# Refining a Nanobody Against Actinomycete Inorganic Pyrophosphatase, Round by Round

The target was an inorganic pyrophosphatase from Actinomycetes, an enzyme that splits pyrophosphate into phosphate; the chain shown may be only one domain of it. The binder was a nanobody. Every structure and every binding outcome described here was computed, not measured at the bench.

Target sequence: MTGTSDRYFAALDELVGTSRVVIDRPAGTAHPRVPQAIYPLDYGYLDGTTGGDGDGIDVFVGVEEGLGVVGVLLTADVAKRDVEVKVLLDCSALEIVAARAFVSEVLEIGGVLVRRSPEREQAG

Starting binder sequence: DVQLVESGGGVVQPGGSLRLSCVASGYTFGINAMGWYRQAPGKEREKVAHIYSLGVKYYADSAKGRFTISRDESKNTVYLQMNSLRPEDTAAYYCRAANSGTRTFYWGQGTLVTVSS

Modelled complex:
Amino acid sequence: MTGTSDRYFAALDELVGTSRVVIDRPAGTAHPRVPQAIYPLDYGYLDGTTGGDGDGIDVFVGVEEGLGVVGVLLTADVAKRDVEVKVLLDCSALEIVAARAFVSEVLEIGGVLVRRSPEREQAG
Amino acid sequence: DVQLVESGGGVVQPGGSLRLSCVASGYTFGINAMGWYRQAPGKEREKVAHIYSLGVKYYADSAKGRFTISRDESKNTVYLQMNSLRPEDTAAYYCRAANSGTRTFYWGQGTLVTVSS
């Protein structure tokens, strides 16, 4: 049922539960390097963790009460020579679609969505 | 803390319109999204729409093209304009406010919308 990813997402649950979420790119703000790219939902990082080069693990934060970690976006950015994991926290199905489209279509970064529980029913 | 008061519900015939309002009061610092959910009798609560403080909007498929969400930032008020109403839209409509950074959520008491001939 849960497959081989159970330990991965359980570890993310613990990192989220023991870290402060910091929103530094609220929904509606422009991307710092691509000013026409507008964040479709809140974006920030888990304070006290290490993700990319010295920064905390990146997170997209949705508005759905109690969903927790619903998946990740795995990104590969050739221009930055960087691969990252972006956690999807409290994101509805609509917010997941928006986050993926932002990374893949607006920013044109290579991205793979990995959903936690492949068949989640979302209102909407 | 934060209190949400909905208004604007009522009884309307199919094809009619209603405008719901929700006023947030109390300690509203950090509220970055507000929205509407609905629950019909015997059904799960479902999202209708939400709007971020800077104006980014989301609509459930059932609401797209018929409902419009908007926000008056100076008054901490969110509106839902519902047009072309159908009997399937009959539900209690709940306002919700979110502080995504602290993962704290607030609900109103609901306002009833009935669409029947």

Residues are numbered sequentially along each chain, so the binder's numbers may differ from standard antibody schemes.

The modelled site on the target mixed greasy and acidic surface. Ala27, Pro40, Leu41, Val63, Leu94 and Ala98 offered nonpolar contact, while Asp42, Glu64, Glu65, Asp90 and Glu95 supplied negative charge.

The starting binder met it with all three loops and part of its framework. In CDR1, Asn32 hydrogen-bonded to the target's Asp42. In CDR2, Tyr52, Leu54, Val56 and Tyr58 covered much of the nonpolar surface, and His50 sat against the target's Val63 and Glu95. In CDR3, Arg96 hydrogen-bonded to the backbone of the target's Val63, Arg103 formed a salt bridge with its Asp90, and Phe105 lay against its Val63 and Glu65. From the framework, Lys47 paired with the target's Glu64, which Tyr37 also contacted, and Trp107 reached its Glu65.

Each round below applied one or two mutations to the running best, which changed only when a variant was predicted to do better.

## Round 1: Y52T/G101R

Applied to the running best, Y52T/G101R strongly disfavored binding, by prediction. The starting design remained the running best.

Tyr52, in CDR2, had rested against the target's Ala27, Leu41, Asp42 and Val63 and hydrogen-bonded to its Glu95. Gly101, in CDR3, had only grazed the target's Val21 and Ile23. The variant gave no trustworthy placement, so its new contacts could not be read. Threonine is much smaller than tyrosine and has no ring, which may have cost contact, but the pair was not separated.

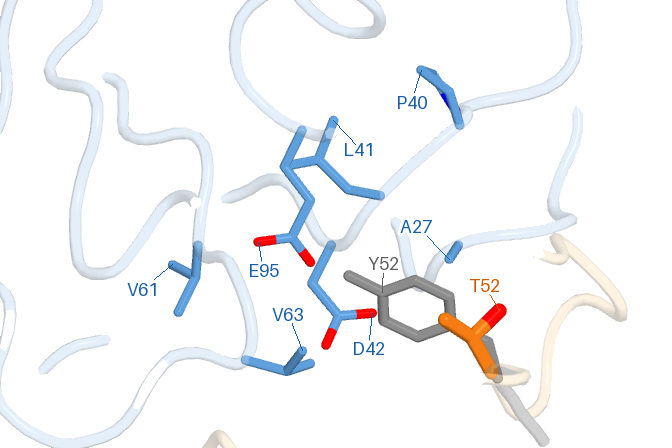
Y52T, with the old side chain in gray, the new one in orange and target residues including Ala27, Leu41, Asp42, Val63 and Glu95 in blue, laid onto the earlier design's pose. The close-ups each come from a single predicted structure, whose polar contacts are dashed; the discussion ignores those that don't recur across predictions.

## Round 2: R96K/R103P

Were the binder to take on R96K/R103P, the predicted result would be a large loss of binding. The running best stayed unchanged.

Both positions are in CDR3. Arg96 had hydrogen-bonded to the backbone of the target's Val63, while Arg103 had contacted its Leu89 and formed a salt bridge with its Asp90. No reliable pose emerged for the variant. Proline carries no charge and cannot form that salt bridge, a likely part of the problem; lysine keeps the charge at 96, and its share of the loss is unknown.

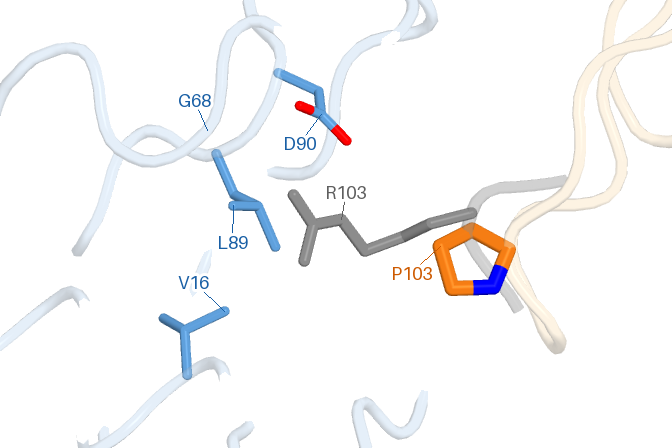
R103P laid onto the earlier design's pose, near the target's Leu89 and Asp90.

## Round 3: T28I/Y58F

Curator note: with T28I/Y58F in place, the binder plausibly bound the target better, according to the model. This pair became the running best.

Residue 28, in CDR1, made no lasting contact with the target before or after. At 58, in CDR2, tyrosine had hydrogen-bonded to the backbone of the target's Pro40 and lain against its Leu94, Glu95 and Ala98. Phenylalanine gave up the hydrogen bond, kept those neighbors and added contact with Pro40 itself. A less polar ring may suit this largely greasy patch, though T28I could also have contributed.

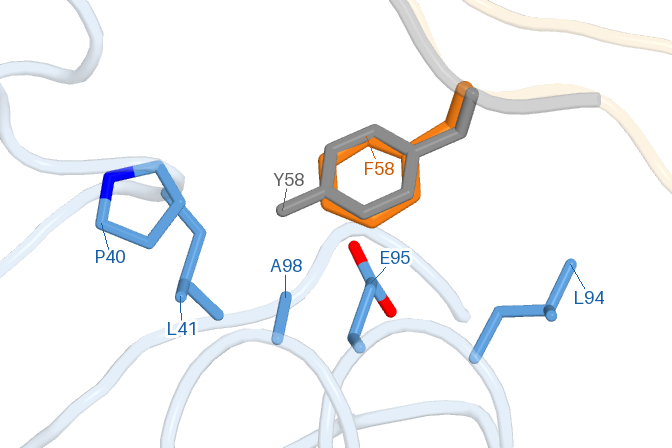
Y58F beside the target's Pro40, Leu94, Glu95 and Ala98.

## Round 4: F58V/R103T

Honestly, the F58V/R103T mutant looked like a big step backward in the predictions. The running best kept Phe58 and Arg103.

Phe58 had been in contact with the target's Pro40, Leu94, Glu95 and Ala98, and Arg103 with its Leu89 and Asp90. The model could not place the variant with confidence. Valine is nonpolar but smaller than phenylalanine, and threonine has no charge to offer Asp90. Either change could have hurt, and this round could not say which mattered more.

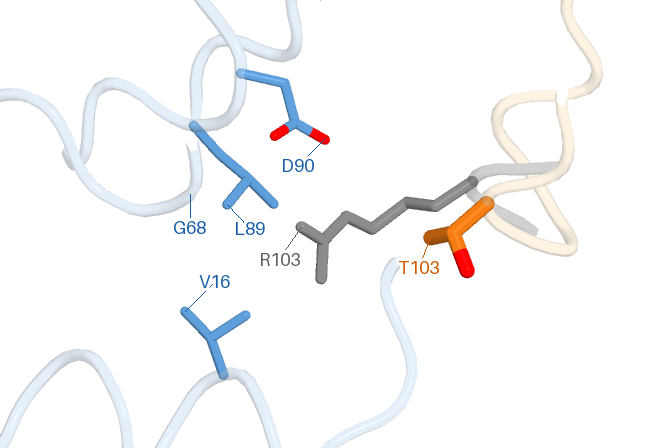
R103T laid onto the earlier design's pose, near the target's Leu89 and Asp90.

## Round 5: L54N/F105N

L54N/F105N in the binder: likely a much poorer binder than the running best, as modelled. Neither mutation was carried forward.

Leu54, in CDR2, had sat against the target's Ala27 and Gly28. Phe105, in CDR3, had covered its Val63 and Glu65. With both replaced, no dependable pose was found. Asparagine is polar and makes a poor substitute for a nonpolar side chain against such surfaces, which plausibly explains the loss without dividing the blame.

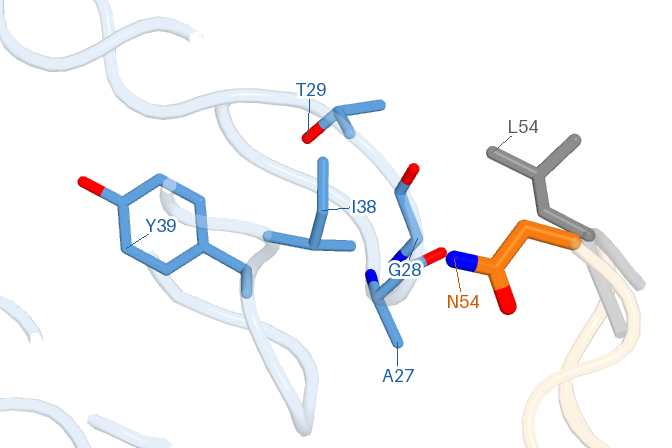
L54N laid onto the earlier design's pose, near the target's Ala27, Gly28 and Tyr39.

## Round 6: A98V/G101T

Applied to the running best, A98V/G101T favored binding, by prediction. The pair was carried forward, joining Ile28 and Phe58.

Both residues are in CDR3. The binder's Ala98 had no lasting contact in the running best; Val98 lightly met the target's Val63. Thr101, like the glycine before it, only grazed the target's Val21 and Ile23. Nearby, the binder's Phe105 gained contact with the target's Glu64. The added nonpolar bulk of valine may have helped against Val63, but the contact changes were small and the mutations came together.

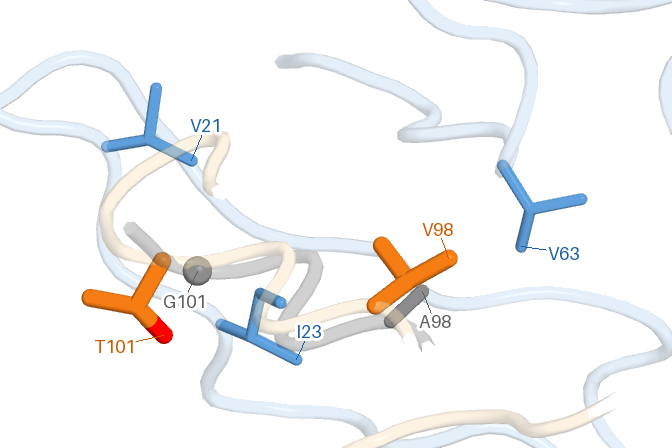
A98V and G101T near the target's Val21, Ile23 and Val63.

## Round 7: Y52T/F58L

Were the binder to take on Y52T/F58L, the expected result would be a severe loss of binding. The running best was retained.

Here the variant could be placed, but its pose shifted. Thr52 kept only the target's Ala27 out of tyrosine's several partners, losing the hydrogen bond to Glu95. Leu58 kept only the target's Leu94. Two smaller side chains covering less surface is a reasonable explanation, although the shift itself makes it hard to assign the damage to either one.

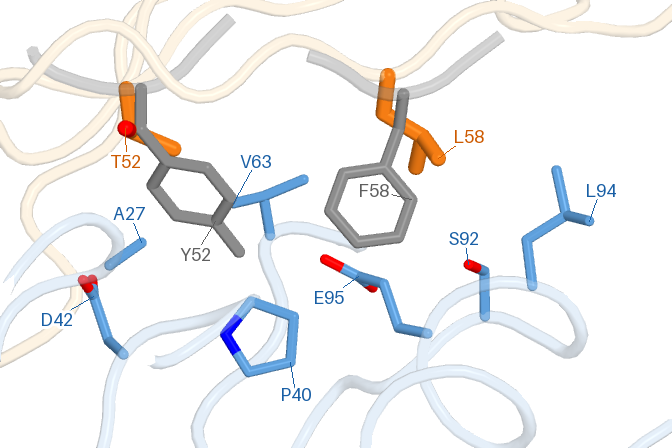
Y52T and F58L with target residues including Ala27, Asp42, Val63, Leu94 and Glu95.

## Round 8: Y52R/R96K

Curator note: with Y52R/R96K in place, the binder plausibly bound the target far worse, by computation. Tyr52 and Arg96 stayed in the running best.

On charge alone, arginine at 52 might seem attractive, since tyrosine's neighbors included the target's Asp42 and Glu95. Yet the variant yielded no credible pose. Arginine lacks tyrosine's aromatic ring, and charge may not have made up for that. R96K again altered the residue that had bonded to the backbone of the target's Val63, so the cause remained shared.

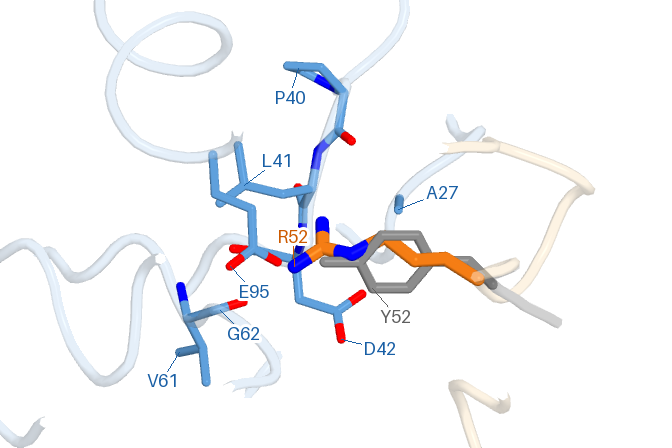
Y52R laid onto the earlier design's pose, near the target's Ala27, Leu41, Asp42 and Glu95.

## Round 9: F58Y/F105R

Honestly, the F58Y/F105R mutant looked like a major step backward in the model. The running best held on to both phenylalanines.

F58Y restored the starting residue at 58, while F105R put a positive charge where Phe105 had been touching the target's Glu64 and Glu65. Opposite charges might have been expected to attract, but no firm pose resulted. Since the starting design had tolerated Tyr58, F105R is the likelier culprit, perhaps through loss of the nonpolar ring; neither was tested alone.

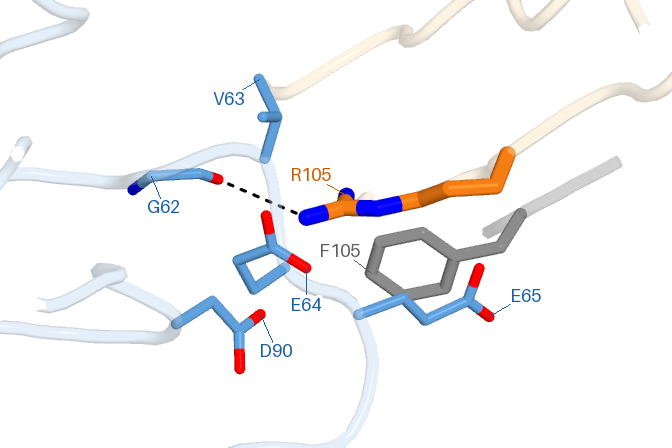
F105R near the target's Val63, Glu64, Glu65 and Asp90.

## Round 10: V56M/R103N

V56M/R103N in the binder: likely a far poorer binder than the running best, as predicted. Val56 and Arg103 were kept.

Val56, in CDR2, had nestled against the target's Ala27 and Pro40, and Arg103 had paired with its Asp90. The variant could not be docked convincingly. Methionine is still nonpolar, whereas asparagine is neutral and cannot replace the salt bridge. That points toward 103 as the more probable source of trouble, without proving it.

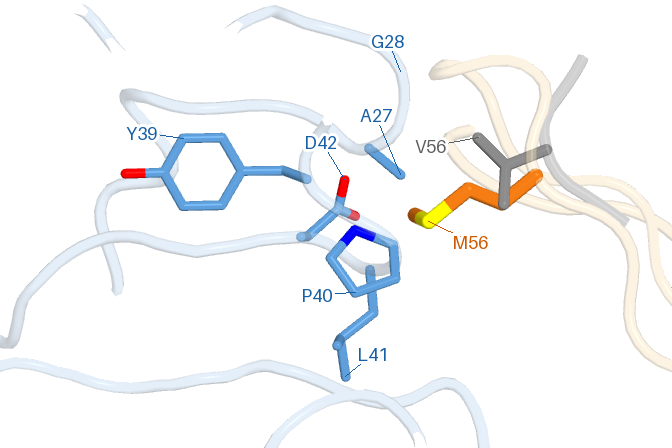
V56M laid onto the earlier design's pose, near the target's Ala27, Gly28 and Pro40.

## Round 11: F58S/T101G

Applied to the running best, F58S/T101G strongly disfavored binding, by prediction. Phe58 and Thr101 remained.

Ser58 lost all lasting contact with the target, where phenylalanine had met Pro40, Leu94, Glu95 and Ala98. The binder's Val56 also lost its contact with Pro40. A new hydrogen bond from the binder's Ser100 to the target's Asp42 evidently did not compensate. Serine is small and polar, a poor match for this patch; Gly101 still grazed the target's Val21, so its effect was less clear.

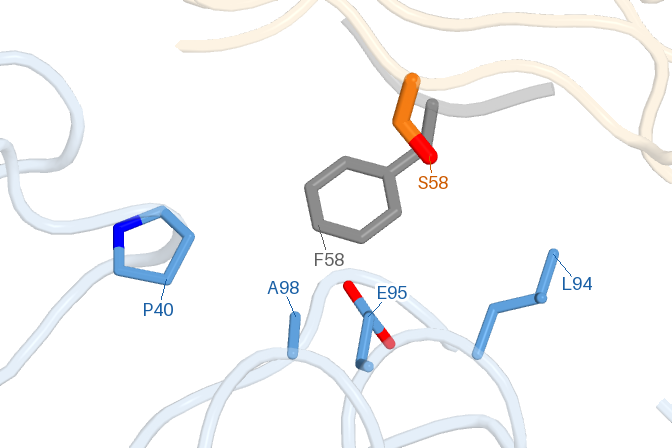
F58S near the target's Pro40, Leu94, Glu95 and Ala98.

## Round 12: A33V

Were the binder to take on A33V, the predicted result would be an improvement in binding. This single mutation was carried forward into a new running best.

Ala33, in CDR1, had only brushed the target's Val63; Val33 settled firmly against it. The binder's Ser100 gained a hydrogen bond to the target's Asp42, while Tyr52 let go of Asp42 and Val63 and was left against Ala27. The larger nonpolar side chain probably fills space beside Val63 better. Because A33V was tested alone, the predicted gain belongs to it.

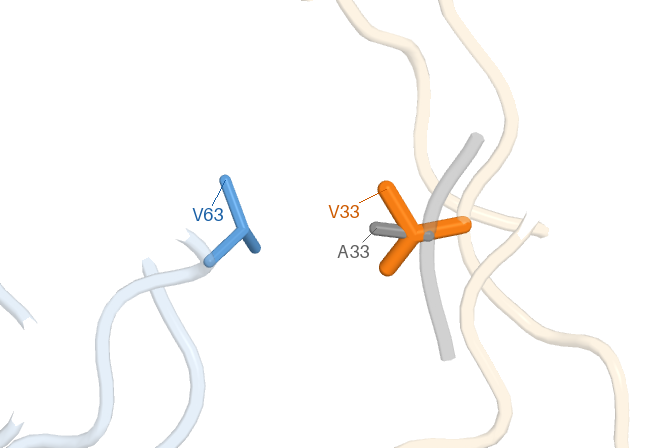
A33V beside the target's Val63.

## Round 13: Y52W/S100W

Curator note: with Y52W/S100W in place, the binder plausibly bound the target much worse, in the model's estimate. The running best was unchanged.

Tyr52 had been touching the target's Ala27, and Ser100, in CDR3, had been hydrogen-bonded to its Asp42. No solid pose was obtained. Tryptophan is aromatic like tyrosine, so keeping a ring at 52 was not enough to rescue this pair. Two bulky residues may have been too large for the site, with the replacement of small Ser100 the bigger jump in size.

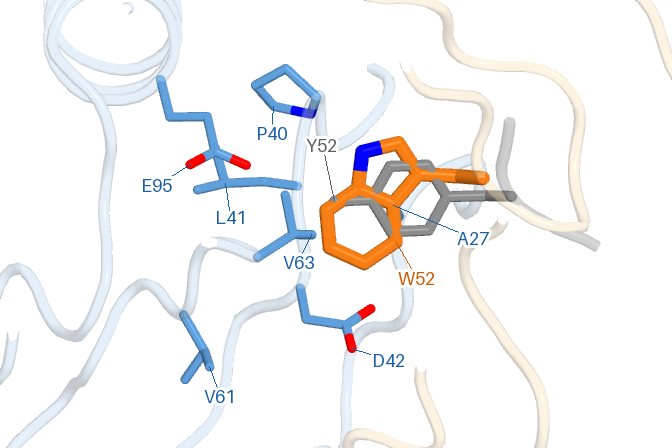
Y52W with target residues including Ala27, Asp42, Val63 and Glu95.

## Round 14: V56M/F58L

Honestly, the V56M/F58L mutant looked like a wash, by prediction. With no gain to carry forward, the running best kept Val56 and Phe58.

Met56 held the target's Ala27 and Pro40 and added Gly28. Leu58 touched its Leu94 and Glu95, where phenylalanine had touched Glu95 and Ala98. The binder's Arg96 exchanged its hydrogen bond to the backbone of Val63 for a salt bridge with Glu65. Both new side chains are nonpolar and fairly large, which may be why the interface absorbed them together.

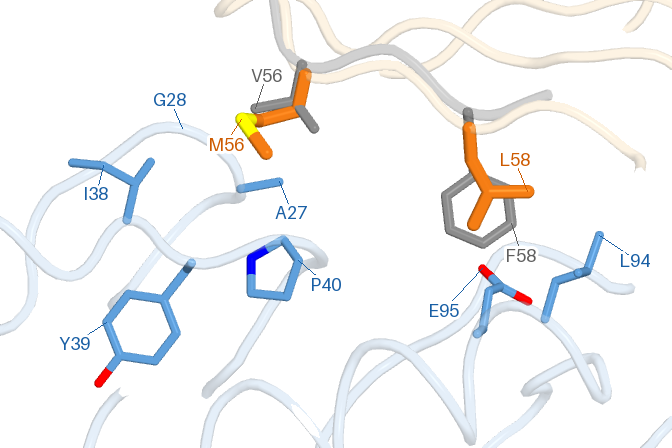
V56M and F58L near the target's Ala27, Gly28, Pro40, Leu94 and Glu95.

## Round 15: Y52G/F58V

Y52G/F58V in the binder: likely a far poorer binder than the running best, as computed. Neither mutation was kept.

Tyr52 had been against the target's Ala27, and Phe58 against its Glu95 and Ala98. The variant produced no reliable pose. Glycine has no side chain to offer, and valine is smaller than phenylalanine, so lost contact is the simplest explanation, shared between two neighboring parts of CDR2.

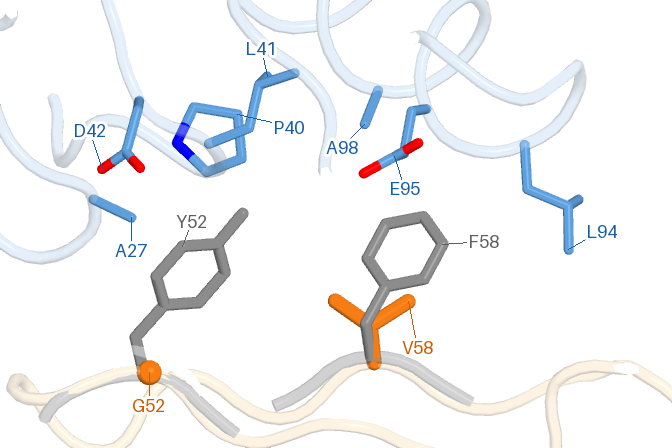
Y52G and F58V laid onto the earlier design's pose, near the target's Ala27, Pro40, Leu94, Glu95 and Ala98.

## Round 16: Y52R

Applied to the running best, Y52R strongly disfavored binding, by prediction. Tyr52 stayed in place.

This time the mutation stood alone, so the predicted loss can be assigned to it. Tyr52's listed contact was only with the target's Ala27, yet replacing it left the model without a dependable pose. That modest contact does not explain so large an effect. Arginine's charge and lack of a ring may both be unsuitable here, despite acidic residues in the wider neighborhood.

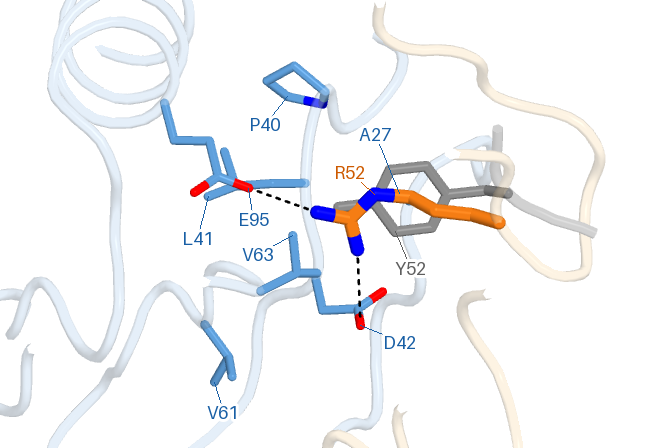
Y52R with target residues including Ala27, Asp42, Val63 and Glu95.

## Round 17: N32K/F105L

Were the binder to take on N32K/F105L, the modelled result would be a large loss of binding. Asn32 and Phe105 were retained.

Asn32 had lightly met the target's Asp42; Lys32 made no lasting contact, despite its opposite charge. Leu105 still touched the target's Glu65. Elsewhere, the binder's Ser100 lost its hydrogen bond to Asp42, while Tyr52 regained Val63. The loss of phenylalanine's ring may have mattered, but these contacts do not fully explain the size of the drop.

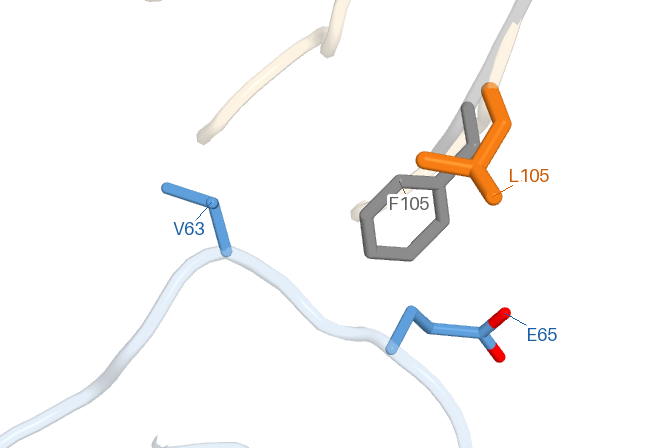
F105L near the target's Val63 and Glu65.

## Round 18: Y52D/F58L

Curator note: with Y52D/F58L in place, the binder plausibly bound the target far worse, as predicted. The running best again stood.

No credible pose was found. Leucine at 58 had been tolerated alongside V56M, which shifts suspicion toward Asp52. Its negative charge would sit in a neighborhood containing the target's Asp42 and Glu95, where like charges may repel. Still, F58L was never tested alone.

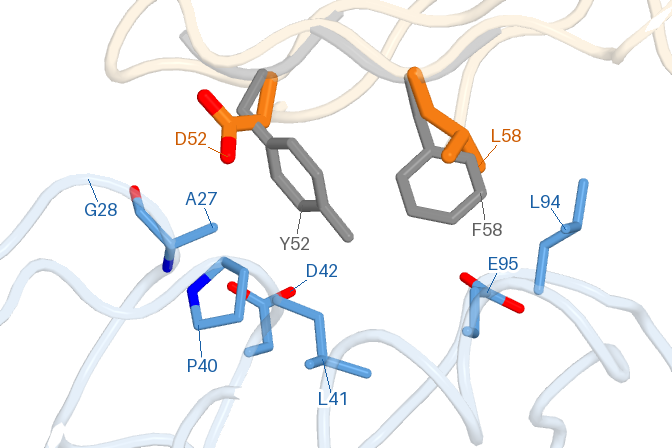
Y52D and F58L laid onto the earlier design's pose, near the target's Ala27, Asp42, Leu94 and Glu95.

## The final design

The overall best was the design reached with A33V, carrying T28I, A33V, Y58F, A98V and G101T. It was predicted to bind far better than the starting design, with a confidently modelled interface.

Final binder sequence: DVQLVESGGGVVQPGGSLRLSCVASGYIFGINVMGWYRQAPGKEREKVAHIYSLGVKFYADSAKGRFTISRDESKNTVYLQMNSLRPEDTAAYYCRAVNSTTRTFYWGQGTLVTVSS

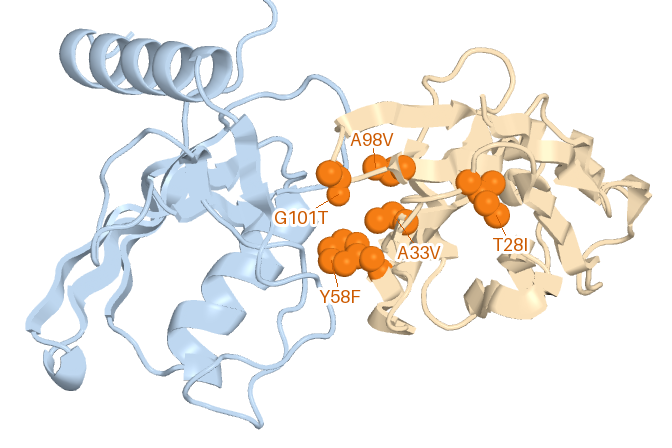
The whole final complex, with the target in pale blue, the binder in pale orange and the side chains that differ from the start as orange spheres.

## What this target wants from a binder

The predictions favor a nonpolar core ringed by well-placed polar and charged contacts. At 33, valine against the target's Val63 is the clearest gain, because it was tested alone. At 58, a large nonpolar side chain looks best: phenylalanine arrived with an improvement, leucine was tolerated beside Met56, and serine and valine appeared only in losing pairs.

Tyrosine at 52 deserves protection. Every replacement tried there accompanied a large predicted loss, and arginine failed alone. At 105, phenylalanine is favored over asparagine, arginine and leucine, although each came with a partner. Leu54 is best left nonpolar, on similarly shared evidence, while 56 seems to accept valine or methionine.

Among the charged positions, Arg103 facing the target's Asp90 is worth keeping, since proline, threonine and asparagine all featured in heavy losses. Arg96 also looks valuable, though lysine was never isolated there. Lys47 and Tyr37, both meeting the target's Glu64, were never varied; keeping them is prudent rather than proven.

What to avoid is adding charge simply because the target is acidic. Arginine at 52 shows the risk most clearly, and the pairs containing F105R and N32K fared no better. The gains at 98 and 101 came as a pair, so valine and threonine there are best treated as a set until each is tested separately.